Stepwise edits to a minibinder against a Clostridiales ATPase

The target was an ATPase from a Clostridiales bacterium, possibly a single domain of it. Its site is mostly helical, with some strand and loop residues.

Target sequence: MKVRKRNGSIQAFSIDKIRLTLECISDDLNQPLTGSDLSLLTEEIERKVIQTGKSIIDSAEIKKIVVEVLEKLGFKRIAKAYDEFDKSKY

Starting 91-residue binder: PSDDERVYNALLPVVDLFLDYQEGKVSEEEAKREIDILMNEAATRLKALGKDVDKVFDSFKGYLLEKMGGPPLSREELEKQIKHHVAYFML

The two are predicted to dock like this:
């Protein structure tokens, strides 16, 4: 499974990068995810990415999947923060 | 080293500076100015790589400015935050 990045380059899909981002964003919101939460979220995200059936997936589609899984599992504040992280306030 | 590692390593002098600020060795005004200088110099060195570092650098700078005046952060936490910002924007 590969990811097409915003600049068009292609890299291997890494669930570990998503896990790190979820950990850091949730900590910054003072709503820390437990290791069990992180495992559940990343397993569901990876499953949905594989279910697309694509050999190459756009990074924007991965972002949508991450936000959807967070919302579905009740992490709405973290979902909003993840969705808005690329909109730097500074 | 990979491109992600190059961007990560380029931000380590900014961490050194922020730690000096937290220890009182550099004033807040001096730290803000030096952060800008260090990041501009690093961005110049990285532009030959064709990387979209402006977003990563702006994001990490905003994080540091938000944390000024708050509880001190360890080197380990600051380095983890660089990895997070690089992972988010360099994917």

All structures were modeled, and every binding effect is a prediction drawn from them, not a measurement. Edited residues always belong to the binder.

Step 1 put glutamate in place of Asp4, alanine in place of Leu65 and arginine in place of Phe89. The starting design had no reliable pose from which to read contacts. Predicted affinity was lower. The variant also lacked a reliable pose, leaving the loss unexplained.

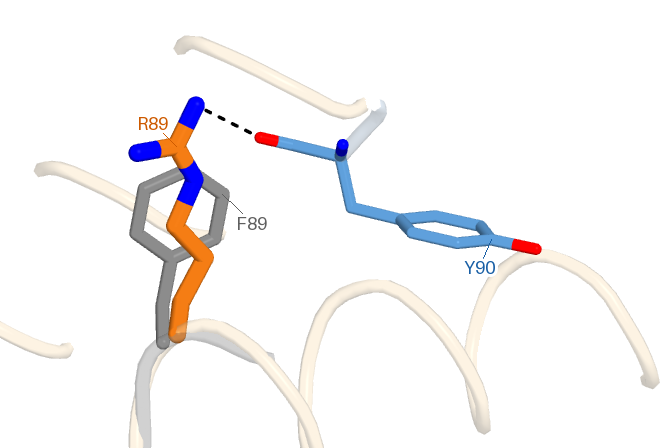
Arginine in place of Phe89, with target Tyr90 and the old binder overlaid on the new pose; old side chains are gray, new ones orange and target residues blue. Throughout, dashed lines are the polar contacts of just the one model drawn; the text goes by what most predictions agree on, which may be fewer bonds.

Step 2, again on the starting design, put histidine in place of Glu66 (helix 3) and phenylalanine in place of Met90 (helix 4). The predicted gain was large, making this the best design so far. A defined pose emerged: His66 rested against target Tyr90, while Phe90 lay against target Lys5 and hydrogen-bonded through its backbone to Lys5 and Lys17. Either ring may have helped seat the binder.

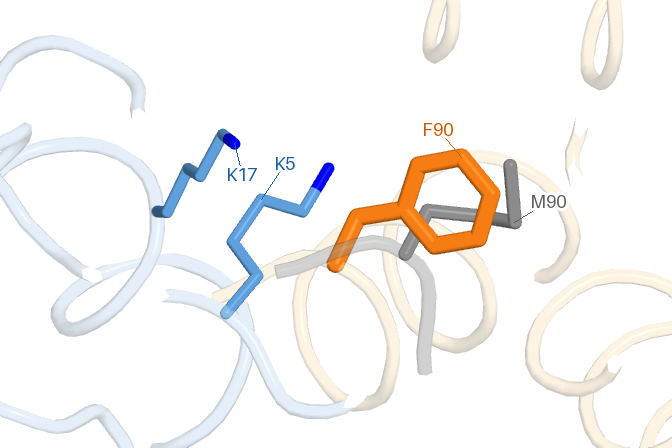
Phenylalanine in place of Met90, with target Lys5 and Lys17.

Step 3 put asparagine in place of loop residue Asp52, which grazed target Arg6 and Asn7, and glutamate in place of Phe89, which packed against target Phe85 and Asp86. Predicted affinity was far lower, and the pose became uncertain. Exchanging an aromatic contact for an acid beside Asp86 was plausibly unfavorable.

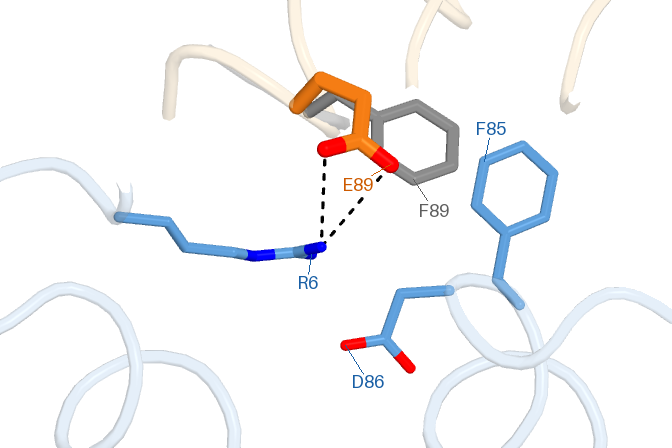
Glutamate in place of Phe89, with target Arg6, Phe85 and Asp86.

Step 4 put glutamine in place of Tyr63, phenylalanine in place of Gln81 and aspartate in place of Tyr88. Tyr63 had brushed target Tyr90, and Gln81 target Cys24 and Asp28. Tyr88 had nestled among target Thr21, Ile25, Tyr82, Phe85 and Asp86, hydrogen-bonding to the Tyr82 backbone. A large predicted loss followed, without a dependable pose. A small acid probably could not fill the tyrosine's pocket.

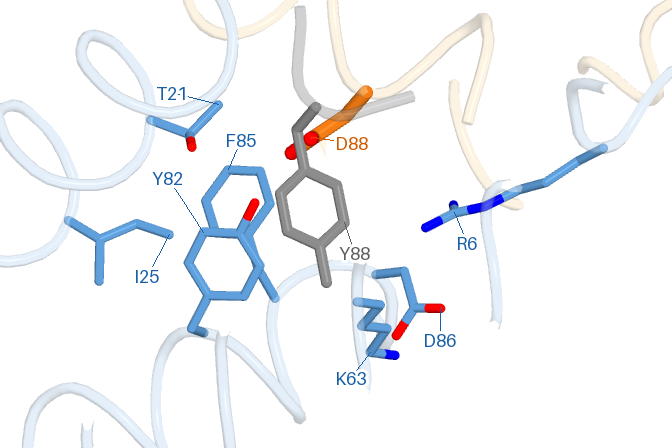
Aspartate in place of Tyr88, overlaid on the earlier pose, with target residues including Thr21, Tyr82 and Phe85.

Step 5 put alanine in place of Asp20, glycine in place of His84 and isoleucine in place of Val86. Only His84 had steadily touched the target, at Thr21, Cys24, Ile25 and Phe85. Predicted affinity was higher, and all three edits were kept. The Gly84 backbone hydrogen-bonded to target Thr21, and binder Gln81 to the target Cys24 backbone. Binder Lys67 formed a salt bridge with target Asp28, while binder Lys80 left target Leu20, Glu23 and Cys24 for Asp27. Removing the ring may have let helix 4 settle closer.

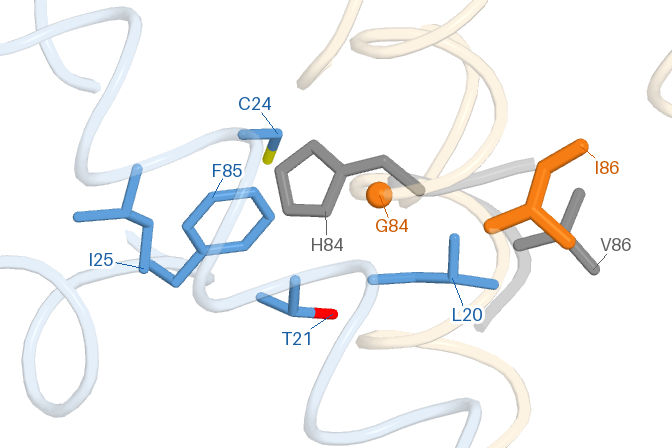
Glycine in place of His84 and isoleucine in place of Val86, with target Leu20, Thr21, Cys24, Ile25 and Phe85.

Step 6 put phenylalanine in place of Tyr88, valine in place of Phe90 and tyrosine in place of Leu91. Tyr88 had occupied its pocket, Phe90 had made backbone bonds to target Lys5 and Lys17, and Leu91 had lain against target Lys17, Ile62 and Lys63. The predicted loss was large. No clear pose survived, perhaps because the binder's tip needs closely fitting shapes.

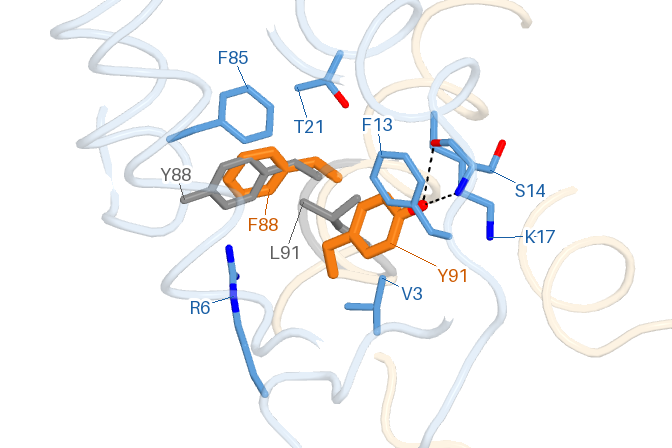
Tyrosine in place of Leu91 and phenylalanine in place of Tyr88, with target residues including Lys17, Thr21 and Phe85.

Step 7 put aspartate in place of Phe89, which met target Phe85 and Asp86, and glutamate in place of Leu91, which met target Lys17, Ile62 and Lys63. Predicted affinity was much lower, with placement unresolved. Despite the nearby lysines, these positions seemed to need nonpolar packing more than charge.

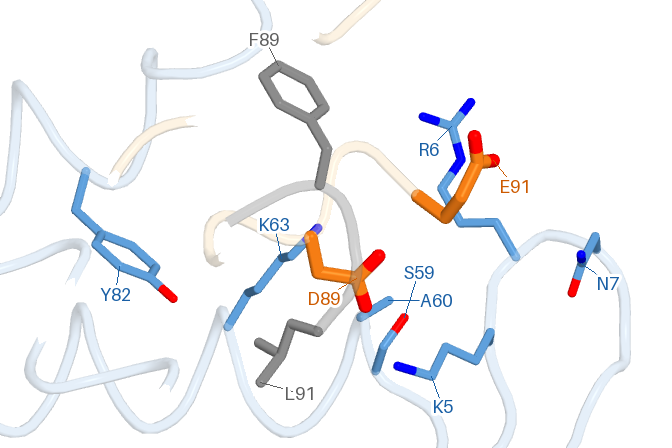
Glutamate in place of Leu91 and aspartate in place of Phe89, overlaid on the earlier pose, with target residues including Lys5, Lys63 and Tyr82.

Step 8 put asparagine in place of Lys80, phenylalanine in place of Tyr88 and isoleucine in place of Phe89. Lys80 had paired with target Asp27, and both rings had contacted target Phe85 and Asp86. This brought a large predicted loss and no trustworthy pose. Hydrophobicity alone may not suffice here, though the lost salt bridge could also have mattered.

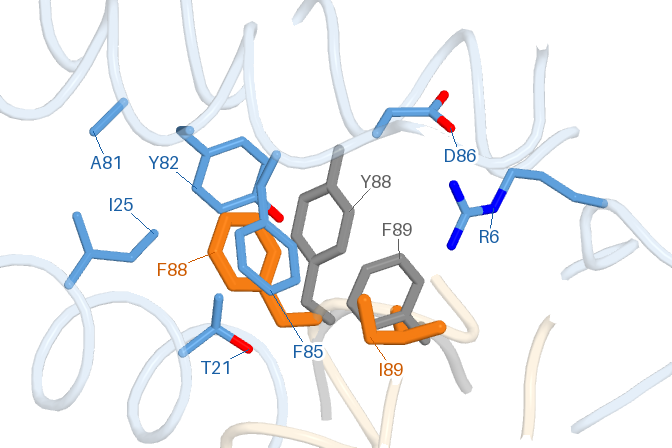
Phenylalanine in place of Tyr88 and isoleucine in place of Phe89, with target residues including Tyr82, Phe85 and Asp86.

Step 9 put lysine in place of Glu77, which had no lasting contact, and glutamine in place of Lys83, which skimmed target Leu20. A predicted gain made this the best design so far. Gln83 still skimmed Leu20, and Lys77 just reached target Asp27. Binder Tyr63 hydrogen-bonded to target Asp28, and binder Lys80 packed against target Cys24 and Asp27. Reversing the charge at 77 may have suited this acidic patch.

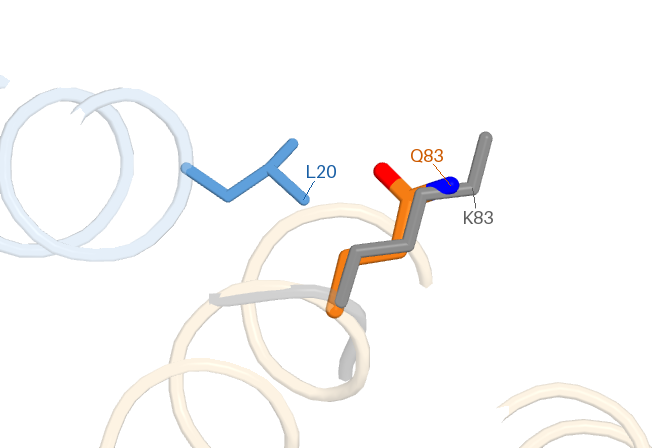
Glutamine in place of Lys83, with target Leu20.

Step 10 put glutamine in place of Lys67, glutamate in place of Gln83, tryptophan in place of Tyr88 and alanine in place of Leu91. Lys67 had bridged to target Asp28, Gln83 had grazed target Leu20, Tyr88 had filled its pocket, and Leu91 had touched target Ile18, Ile62 and Lys63. Predicted affinity was far lower, and the pose was lost. Crowding at 88, a gap at 91 or the missing bridge could each be responsible.

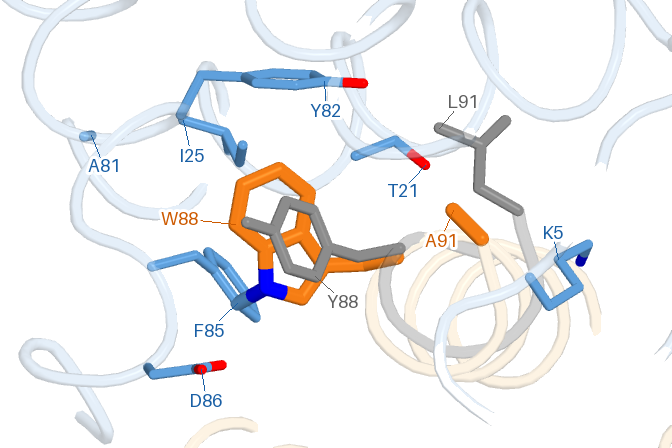
Tryptophan in place of Tyr88 and alanine in place of Leu91, with target residues including Thr21, Tyr82 and Phe85.

Step 11 put alanine in place of Arg6, glutamate in place of Asn9, methionine in place of Lys51 and phenylalanine in place of Tyr63. Only Tyr63 had a steady partner, hydrogen-bonding to target Asp28. Predicted affinity was higher, and these edits were carried forward. Phe63 only brushed target Asp28 and Tyr90, and binder Lys80 lost its packing, but binder Asp52 bridged to target Arg6 and binder Leu91 regained target Lys17. Shedding positive charge may have eased the approach to these basic residues.

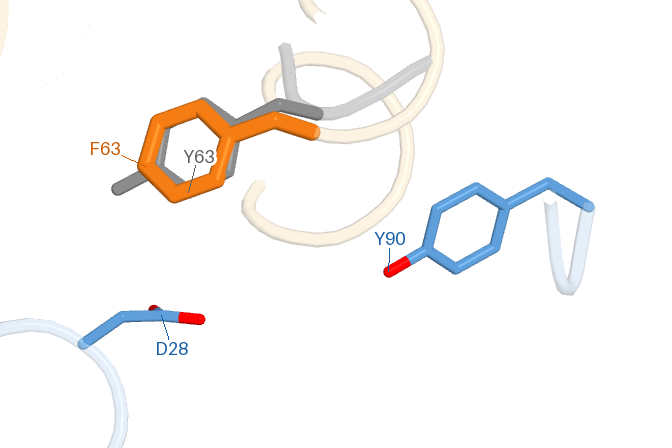
Phenylalanine in place of Tyr63, with target Asp28 and Tyr90.

Step 12 put glutamine in place of Asp52, leucine in place of Gly62, valine in place of His66 and histidine in place of Gly84. Asp52 had paired with target Arg6, Gly62 had grazed and His66 packed against target Tyr90, and Gly84 had bonded to target Thr21. The result was a large predicted loss, with no settled pose. Earlier designs had held a pose with His84, so the other edits probably contributed.

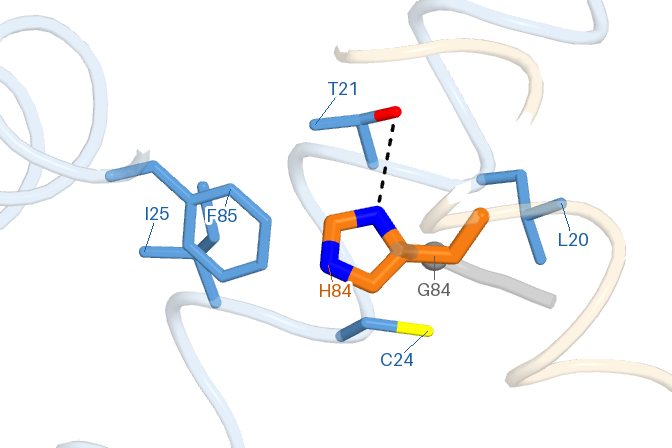
Histidine in place of Gly84, with target Leu20, Thr21, Cys24, Ile25 and Phe85.

Step 13 put alanine in place of Asp52 and phenylalanine in place of Gly84, the partners of target Arg6 and Thr21 respectively. Predicted affinity was lower. Ala52 merely brushed target Asn7, and Phe84 covered the same target residues as the original histidine. Binder Lys80 returned to target Leu20 and Glu23, and binder Asp4 paired with target Lys5, but binder Lys67 and Gln81 lost their bonds. Bulk at 84 apparently undid the rearrangement of step 5.

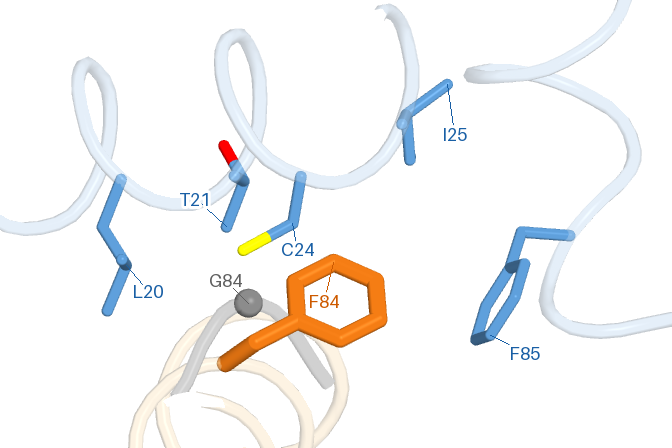
Phenylalanine in place of Gly84, with target Leu20, Thr21, Cys24, Ile25 and Phe85.

Step 14 put asparagine in place of Asp52, aspartate in place of both Tyr88 and Leu91, and tyrosine in place of Phe89. These had engaged target Arg6, the pocket by Tyr82, the Ile18 and Ile62 patch, and Phe85, respectively. The predicted loss was large, and the pose indeterminate. Acids on nonpolar surfaces were a likely cause.

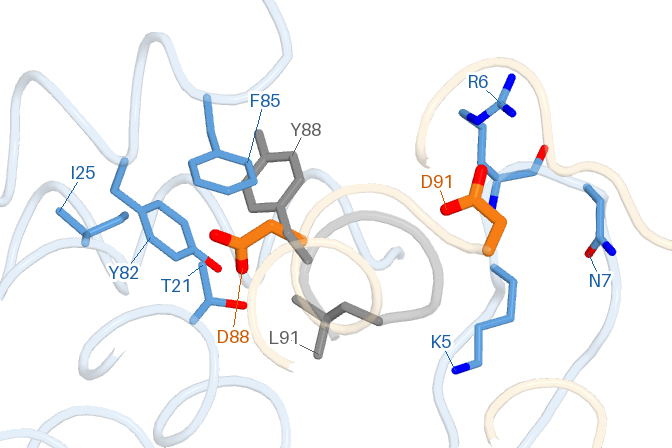
Aspartate in place of Tyr88 and Leu91, overlaid on the earlier pose, with target residues including Thr21, Tyr82 and Phe85.

Step 15 put methionine in place of His66, which lay on target Tyr90, and arginine in place of the pocket-filling Tyr88. Predicted affinity was much lower, with no credible pose. Flexible chains may have been poor substitutes for flat rings.

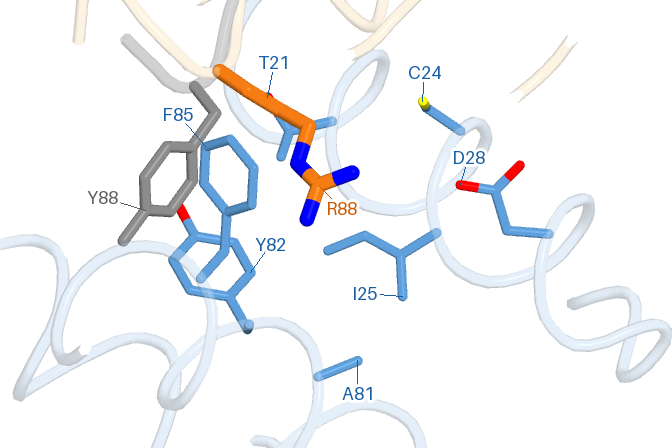
Arginine in place of Tyr88, with target residues including Thr21, Tyr82 and Phe85.

Step 16 put leucine in place of Ser59, which grazed target Phe85, and histidine in place of Leu91, which contacted target Lys17, Ile18, Ile62 and Lys63. A large predicted loss resulted. Leu59 met target Asp86 and Ser88, while His91 left Ile62 and Lys63 for target Val3, Phe13 and Ser14, keeping Lys17 and Ile18. Target Arg6 lost its bridge to binder Asp52 and met binder Tyr88 instead, suggesting a shifted, poorer fit.

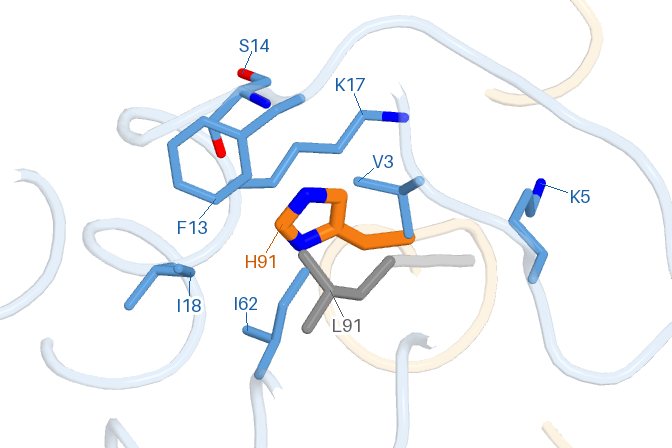
Histidine in place of Leu91, with target residues including Val3, Phe13, Ser14 and Lys17.

The best design overall came from step 11 and combined the edits of steps 2, 5, 9 and 11. Its modeled interface was confident, and its predicted affinity far above the start.

Final sequence: PSDDEAVYEALLPVVDLFLAYQEGKVSEEEAKREIDILMNEAATRLKALGMDVDKVFDSFKGFLLHKMGGPPLSREKLEKQIQGHIAYFFL

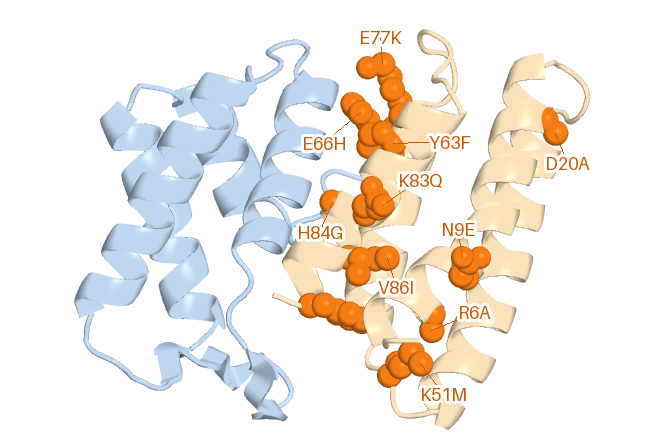
The final complex, with the target pale blue, the binder pale orange and side chains differing from the start as orange spheres.

Because edits always came in groups, preferences at single positions remain inferences. The predictions favored an interface carried by the end of helix 4: tyrosine at 88 among target Thr21, Lys63, Tyr82 and Phe85, phenylalanine at 89 against target Phe85 and Asp86, phenylalanine at 90 with its backbone bonded to target Lys5 and Lys17, and leucine at 91 against target Ile18 and Ile62. They also favored glycine at 84 beside target Thr21, histidine at 66 on target Tyr90, and complementary charges at the rim, with binder Asp52 facing target Arg6 and binder Lys67 facing target Asp28. They argued against bulk at 84, loss of the acid at 52, and charged or differently shaped side chains at 88, 89 and 91.